Fitting a minibinder to tyrosines and arginines

A surface that mixes tyrosines with arginines poses an awkward chemical problem. Aromatic rings offer area to bury, but covering them also strips water from nearby hydroxyls and charges, which then need new partners. The site on this target, a putative transcriptional regulator from Eubacteriales, presented that mixture to a 79-residue minibinder. All structures and binding effects here were predicted by a model, and none was measured in an experiment.

Target sequence: MSDDVSINLELSLSIERSIQAELLLLLGQKPSHGYELIQRLNDAPFMSSEVDTATIYRNLRRMDKDGLIKSHWEVSESGPGRRQYQLTSQGEATLKLWVQYLAQQKARLENFLQAYRDYDVSLAKGENGGNNLE

Starting binder: MASEEERKYLYSILGALMERVEAALESEKLSPKHKRDLAKASGQMVRAFLESIYTASFEEVYGDLEDLEDLVNELESLM

Modelled complex:
């Protein structure tokens, strides 16, 4: 018998650090301006339904500083230029590492759920054997 | 941490950007959807500015204002 509250908190914290992975994926699909990217991120099914705009821009600045994305001005004939972001080769490599990490976490969670299913089946078989539990 | 003089400068930049936000919100050339998006996003960024102006470095707050300017530029380009 164990209490896994601290383990659940660690799993939750790991998953919550995937905003970078989603931004990398979205920019890999196509280059985007910041406003457009924010809309695409908020529509993503994996993330929280509300992602603060300042947080998204701060992540983009950090990713740009780290060389995972790059930005440039798109010149406009009729108005101010707009900053467009795009994925770099380093960003693509980093995205692949995120995918490998997430796949490992999925496998670990599935192993835990399988162990519970096996235990649950064991409880059903134990109904015939009385009080013995393992 | 930003000095008092640096904070005064940062507030002046915010003021100029918010004048542009207000003008865009009043423009007939910006759709109601884009006005709602601009109002929501700029409000979130003003809140972030107010939460960090006394505790973050000048570089960090200035970067947040550059991000606000990028947002305003993008929405203005839709007018």
């Amino acid at each position: 018998m164990s209490d896994d509250v601290s383990i659940n908190l660690e799993l939750s914290l790991s998953i919550e650090r995937s905003i970078q992975a989603e931004l990398l994926l979205l920019l890999g699909q196509k280059p985007s301006h910041g406003y457009e990217l924010i809309q695409r991120l908020n529509d993503a099914p994996f993330m929280s339904s509300e992602v603060d705009t300042a947080t998204i821009y701060r992540n983009l600045r950090r990713m740009d500083k780290d060389g995972l994305i790059k930005s440039h001005w798109e010149v406009s004939e009729s108005g101010p230029g707009r900053r467009q972001y795009q994925l770099t080769s380093q960003g693509e490599a980093t995205l692949k590492l995120w995918v490998q990490y997430l796949a490992q976490q999925k496998a670990r969670l599935e192993n835990f759920l399988q162990a519970y299913r096996d235990y649950d089946v064991s409880l059903a078989k134990g109904e015939n054997g009385g009080n013995n539990l393992e | 941490m930003a000095s008092e003089e640096e904070r005064k400068y940062l507030y002046s930049i915010l003021g100029a950007l918010m004048e542009r936000v207000e003008a865009a919100l009043e423009s007939e050339k910006l759709s109601p959807k884009h006005k709602r998006d601009l109002a929501k996003a700029s409000g979130q960024m003003v809140r972030a500015f107010l939460e960090s102006i006394y505790t973050a470095s000048f570089e960090e707050v200035y970067g947040d204002l550059e991000d606000l300017e990028d947002l305003v530029n993008e929405l203005e380009s839709l007018m």

The binder met the target with its second and third helices. Its D37, L71, E74 and L75 gathered around target Y35, while its A41, Q44 and M45 lay against target T53. Along helix 3, binder D64, D67 and D70 formed salt bridges to a group of target arginines: R58, R61 and R83. A script chose the edits and made each mutant from the best design so far, the current lead.

The first mutant, H34I with D64W, was predicted to bind much more weakly than the start. On helix 2, H34 had only grazed target Y35, but on helix 3, D64 had paired with target R58 and R61. The mutant could not be placed reliably on the target. Losing that negative charge was a plausible cause, though the edits were not tested separately.

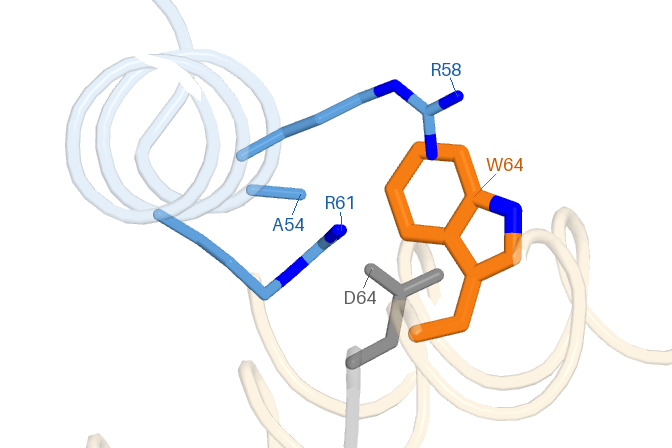
Binder D64W near target A54, R58 and R61, with the old side chain gray, the new one orange and target residues blue. Only one of the repeated predictions is pictured each time, with dashes for its possible hydrogen bonds; a bond that most other predictions lack is treated as absent in the text.

G63A, on helix 3, brought a predicted loss. The glycine had made only glancing contact with target R61, and with alanine the binding arrangement became uncertain. The contacts did not explain why an added methyl group should matter.

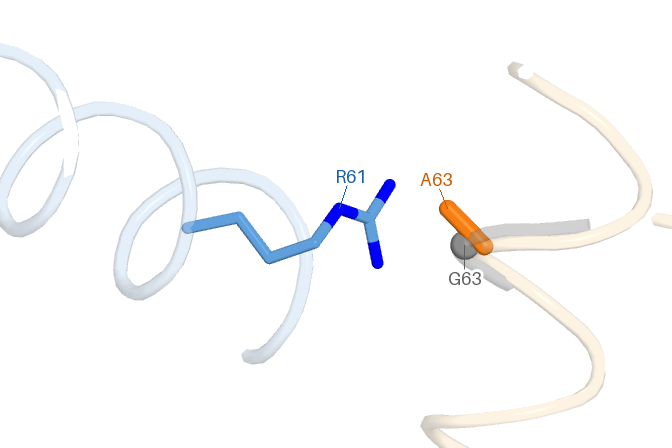
Binder G63A beside target R61.

With D37G and L71Y, computed binding went down sharply. D37 on helix 2 had hydrogen-bonded to target Y35, and L71 on helix 3 had rested against the same residue. No dependable complex emerged. Glycine removed a hydrogen-bonding group and may have loosened its helix, while the larger tyrosine may have crowded the interface.

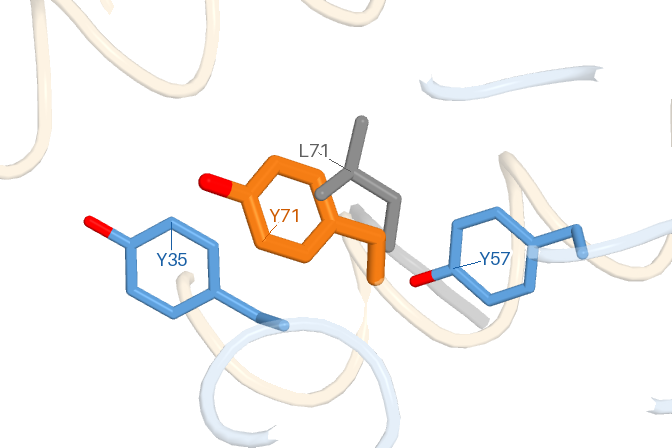
Binder L71Y, overlaid on the earlier design's pose, with target Y35 and Y57.

Pairing H34I with G63Y produced a large predicted loss. The original residues had merely brushed target Y35 and R61, respectively, so broken contacts said little about why the mutant lacked a convincing placement. Added bulk at binder position 63 was one possibility.

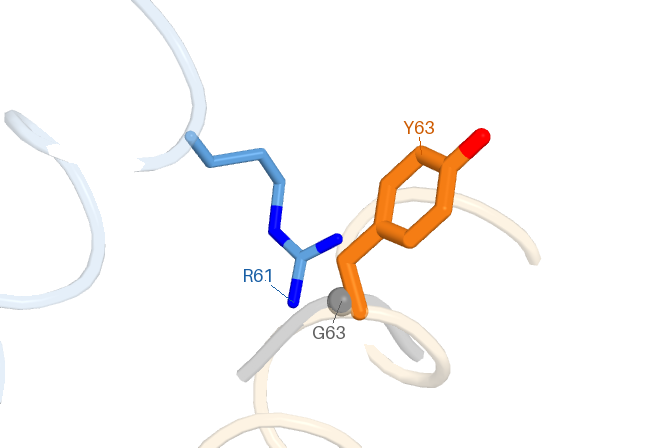
Binder G63Y next to target R61.

D37Y alone was predicted to bind more weakly, leaving the start as the current lead. A large ring replaced the small carboxylate that had hydrogen-bonded to target Y35. It may have been unable to reproduce that geometry, but the complex was too uncertain to tell.

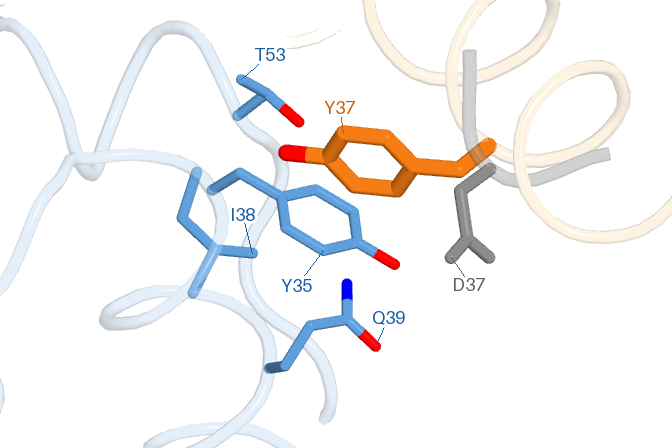
Binder D37Y among target Y35, I38, Q39 and T53.

G63A with E74Y, both on helix 3, was predicted to bind more tightly and became the current lead. A63 settled against target R61. Y74 gave up the glutamate's hydrogen bonds to the backbone of target G34 and Y35, kept contact with H33, Y35 and R82, and hydrogen-bonded to E36. Nearby, binder D67 took over the salt bridge to target R83 from binder D70, which now hydrogen-bonded to target Y57 and the R83 backbone. Since G63A alone had lost ground, the gain probably depended on E74Y, by itself or in combination.

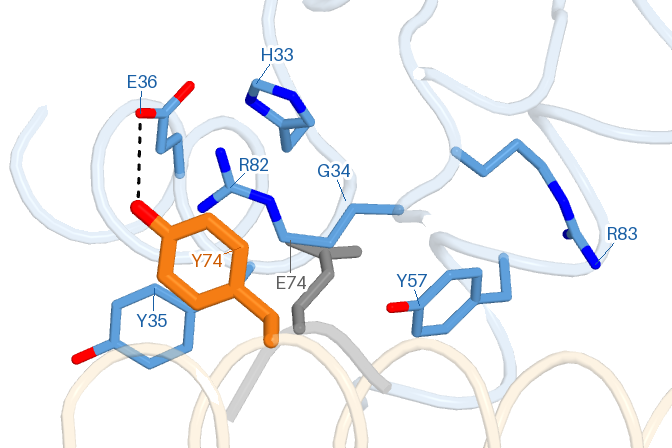
Binder E74Y with target residues including H33, Y35, E36 and R82.

K40Y with N73M sent computed binding far below the new lead's. On helix 2, K40's salt bridge to target E50 gave way to a tyrosine resting on target D52. On helix 3, position 73 moved from target P80 to R82. The whole binder shifted, and despite some new contacts, its Q44 lost a hydrogen bond to the backbone of target T53. Either edit could have driven the shift.

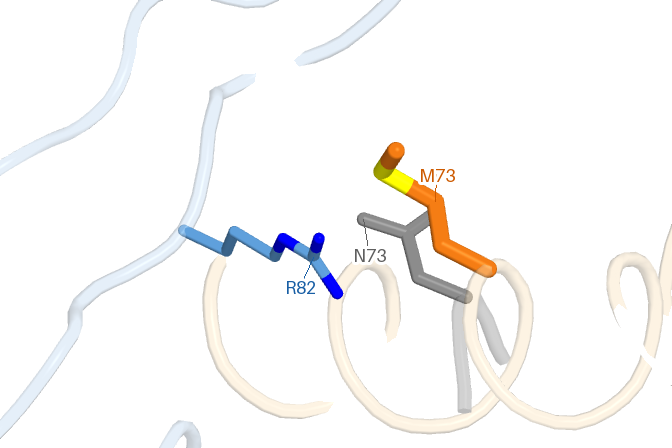
Binder N73M beside target R82, with the old binder overlaid on the new pose.

A large predicted loss followed D67I with N73F, both on helix 3. D67 had lain against target Y57 and paired with R61 and R83, while N73 had touched target P80. The model found no reliable arrangement, perhaps because isoleucine could not compensate the arginines' charge.

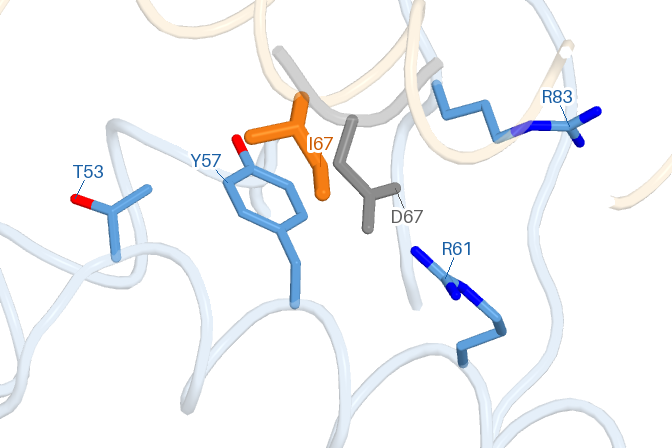
Binder D67I among target T53, Y57, R61 and R83.

D70I, a turn along the helix from binder D67, was predicted to bind much more weakly. The aspartate had hydrogen-bonded to target Y57 and the backbone of R83, which an isoleucine side chain cannot do. The mutant's placement was unresolved, suggesting that these polar contacts helped locate helix 3.

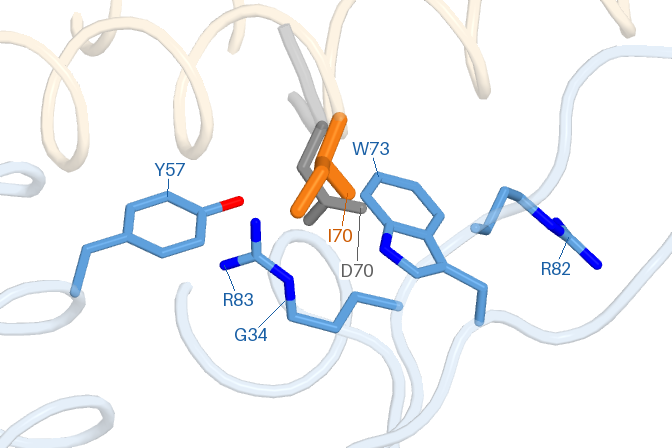
Binder D70I, overlaid on the earlier design's pose, near target Y57, W73, R82 and R83.

Computed binding fell steeply with Q44N and E60R. On helix 2, Q44 had hydrogen-bonded to both the side chain and backbone of target T53, whereas E60 on helix 3 had scarcely reached target R61. No clear complex formed in the prediction. The shorter asparagine may have fallen out of reach, or the new arginine may have repelled the target's.

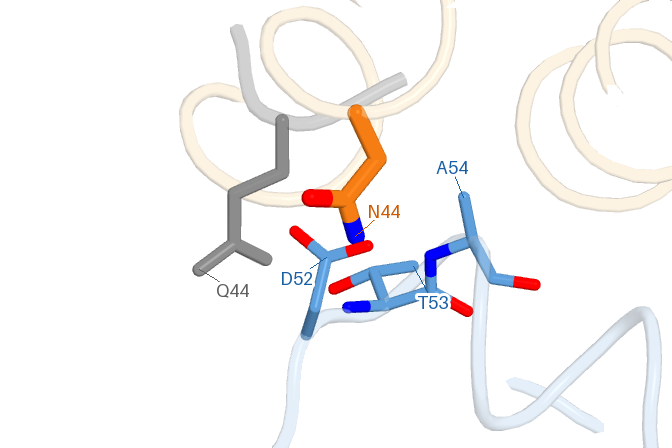
Binder Q44N, overlaid on the earlier design's pose, with target D52, T53 and A54.

Y74F caused a large predicted loss. The tyrosine had hydrogen-bonded to target E36, and removing only its hydroxyl left the binder without a trustworthy placement. A ring alone was apparently insufficient here, and the position seemed to need a polar group.

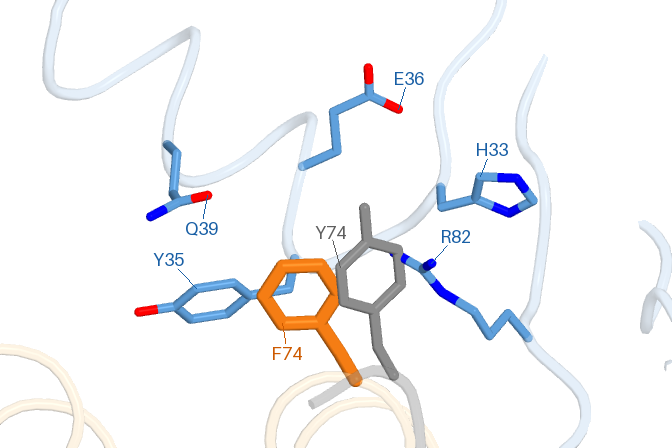
Binder Y74F among target H33, Y35, E36, Q39 and R82.

With L75F, near the end of helix 3, computed binding went up, and the edit joined G63A and E74Y in the current lead. Phenylalanine lay against target Y35 as leucine had, possibly offering a better match of ring to ring. Binder A41 gained contact with target Y35, and binder M45 with target A54. The gain came even though binder D37 lost its hydrogen bond to Y35 and binder Y74 left target H33.

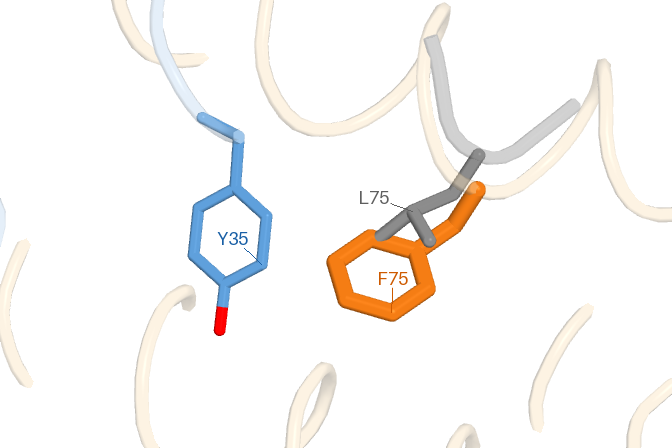
Binder L75F beside target Y35.

D37Q with A48S, both on helix 2, was predicted to bind more weakly. Position 37 stayed only loosely in touch with target Y35, while S48 turned a faint contact with target R58 into a hydrogen bond. These contacts did not account for the loss, although a new hydrogen bond does not always repay the cost of displacing water.

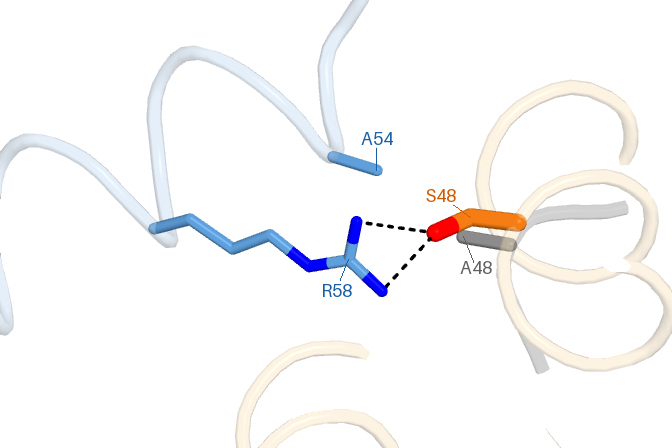
Binder A48S near target A54 and R58.

M45K with E66D drove computed binding far down. M45 on helix 2 had nestled against target T53, A54 and Y57, while E66 on helix 3 had only skimmed target R83. The mutant could not be positioned with confidence. Burying a charge in the methionine's place seemed the likelier problem, though neither edit was isolated.

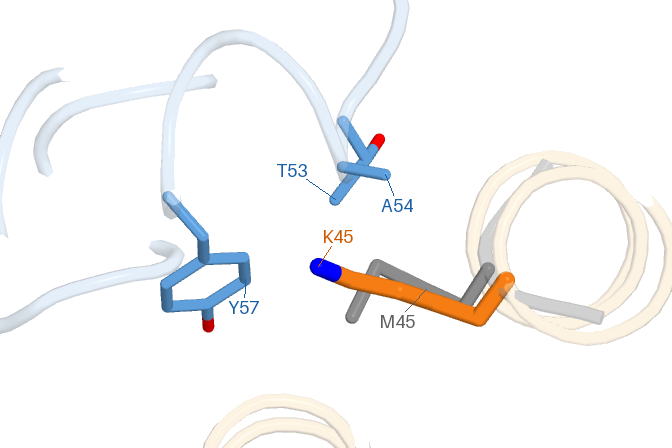
Binder M45K, overlaid on the earlier design's pose, with target T53, A54 and Y57.

The mutant carrying A48V and D64V was predicted to bind much more weakly. V48 made closer contact with target A54, but V64 lost the aspartate's salt bridges to target R58 and R61 and found no lasting partner. New polar contacts from binder A63 and E66 to R61 did not rescue it. Like the mutant containing D64W, it pointed toward a need for an acid at position 64.

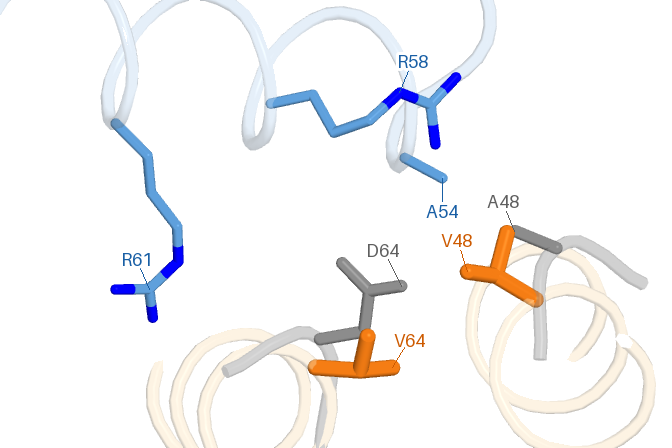
Binder A48V and D64V with target A54, R58 and R61.

A41H with Y74N gave a predicted gain, and both edits entered the current lead. On helix 2, histidine kept alanine's contacts with target Y35 and T53, reached I38 and hydrogen-bonded to T53. Binder Y74 had by then been hydrogen-bonding to target Q39; asparagine instead bonded to the backbone of target Y35, as the original glutamate had, and touched R82. Binder H34 and D37 closed on Y35 as binder L71 left it. The credit could not be divided between the edits.

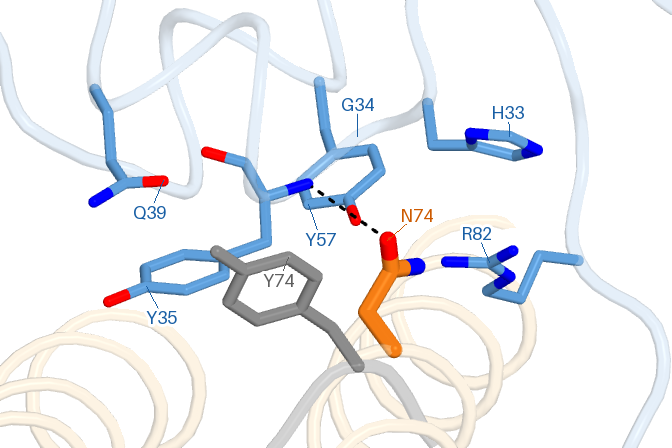
Binder Y74N with target residues including G34, Y35, Q39 and R82.

Computed binding dropped sharply with K40A and L71A. A40 lost the lysine's salt bridge to target E50. A71 still touched target Y57, but without the hydrogen bond that L71's backbone had made. Hydrogen bonds from binder H41 to target T53 and binder D70 to target Y57 also disappeared, suggesting that the longer side chains had supported their neighbors.

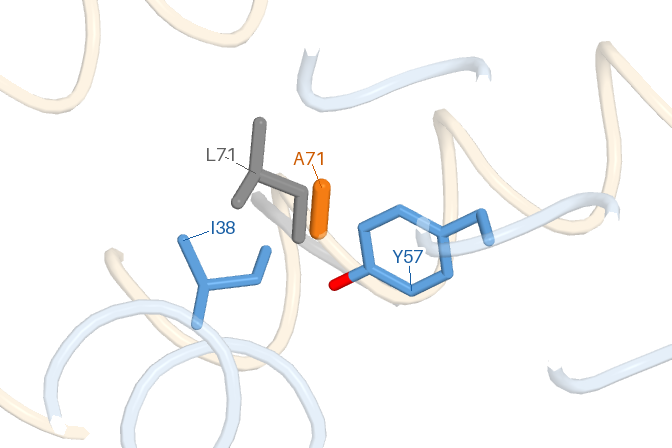
Binder L71A near target I38 and Y57.

D67F was predicted to bind more weakly and was not kept. The ring preserved contact with target Y57 and R61 but gave up the salt bridges to R61 and R83, and binder D70 lost its hold on Y57. Covering the same surface apparently could not substitute for the charge.

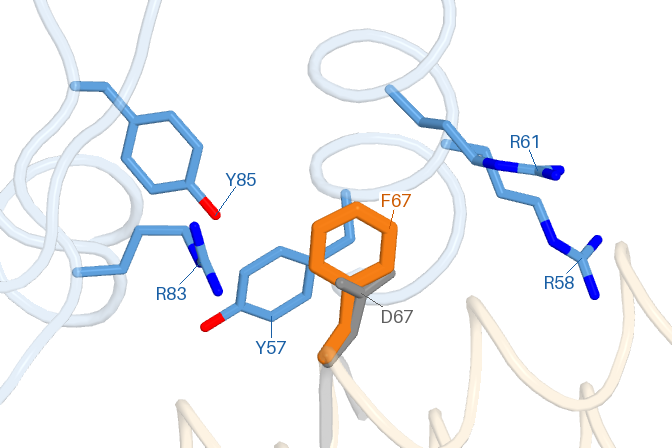
Binder D67F among target Y57, R58, R61, R83 and Y85.

The best design overall therefore carried A41H, G63A, E74N and L75F, with position 74 having passed through tyrosine. It was predicted to bind much more tightly than the start, with a confidently modelled interface.

Final binder: MASEEERKYLYSILGALMERVEAALESEKLSPKHKRDLAKHSGQMVRAFLESIYTASFEEVYADLEDLEDLVNNFESLM

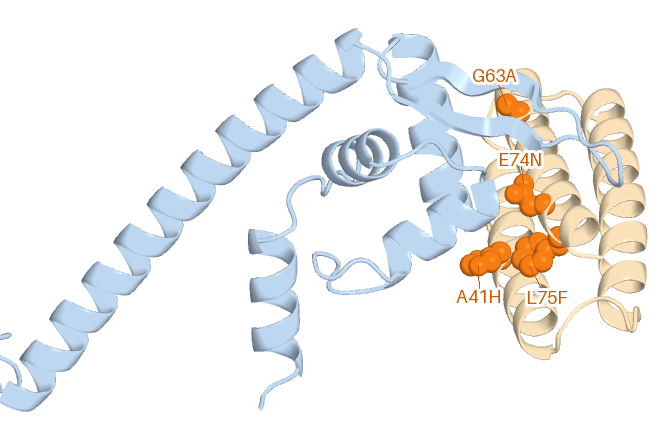
The final complex, with the target pale blue, the binder pale orange and side chains that differ from the start as orange spheres.

For this target, the predictions favored a row of acids on binder helix 3: D64 and D67 to meet the target arginines R58, R61 and R83, and D70 to hydrogen-bond with target Y57 and the R83 backbone. Around target Y35, they favored a binder with phenylalanine at 75, aspartate at 37, leucine nearby at 71 and a hydrogen-bonding side chain at 74. On helix 2, the preferred design offered polar H41 and Q44 and nonpolar M45 to target T53, with K40 opposite target E50. Several of these preferences rested on paired edits and were correspondingly less certain.

The clearest thing to avoid was exchanging a charged or hydrogen-bonding contact for a purely hydrophobic one, as single edits at binder positions 67, 70 and 74 indicated. The predictions favored added packing where the target's charges and polar groups still had partners.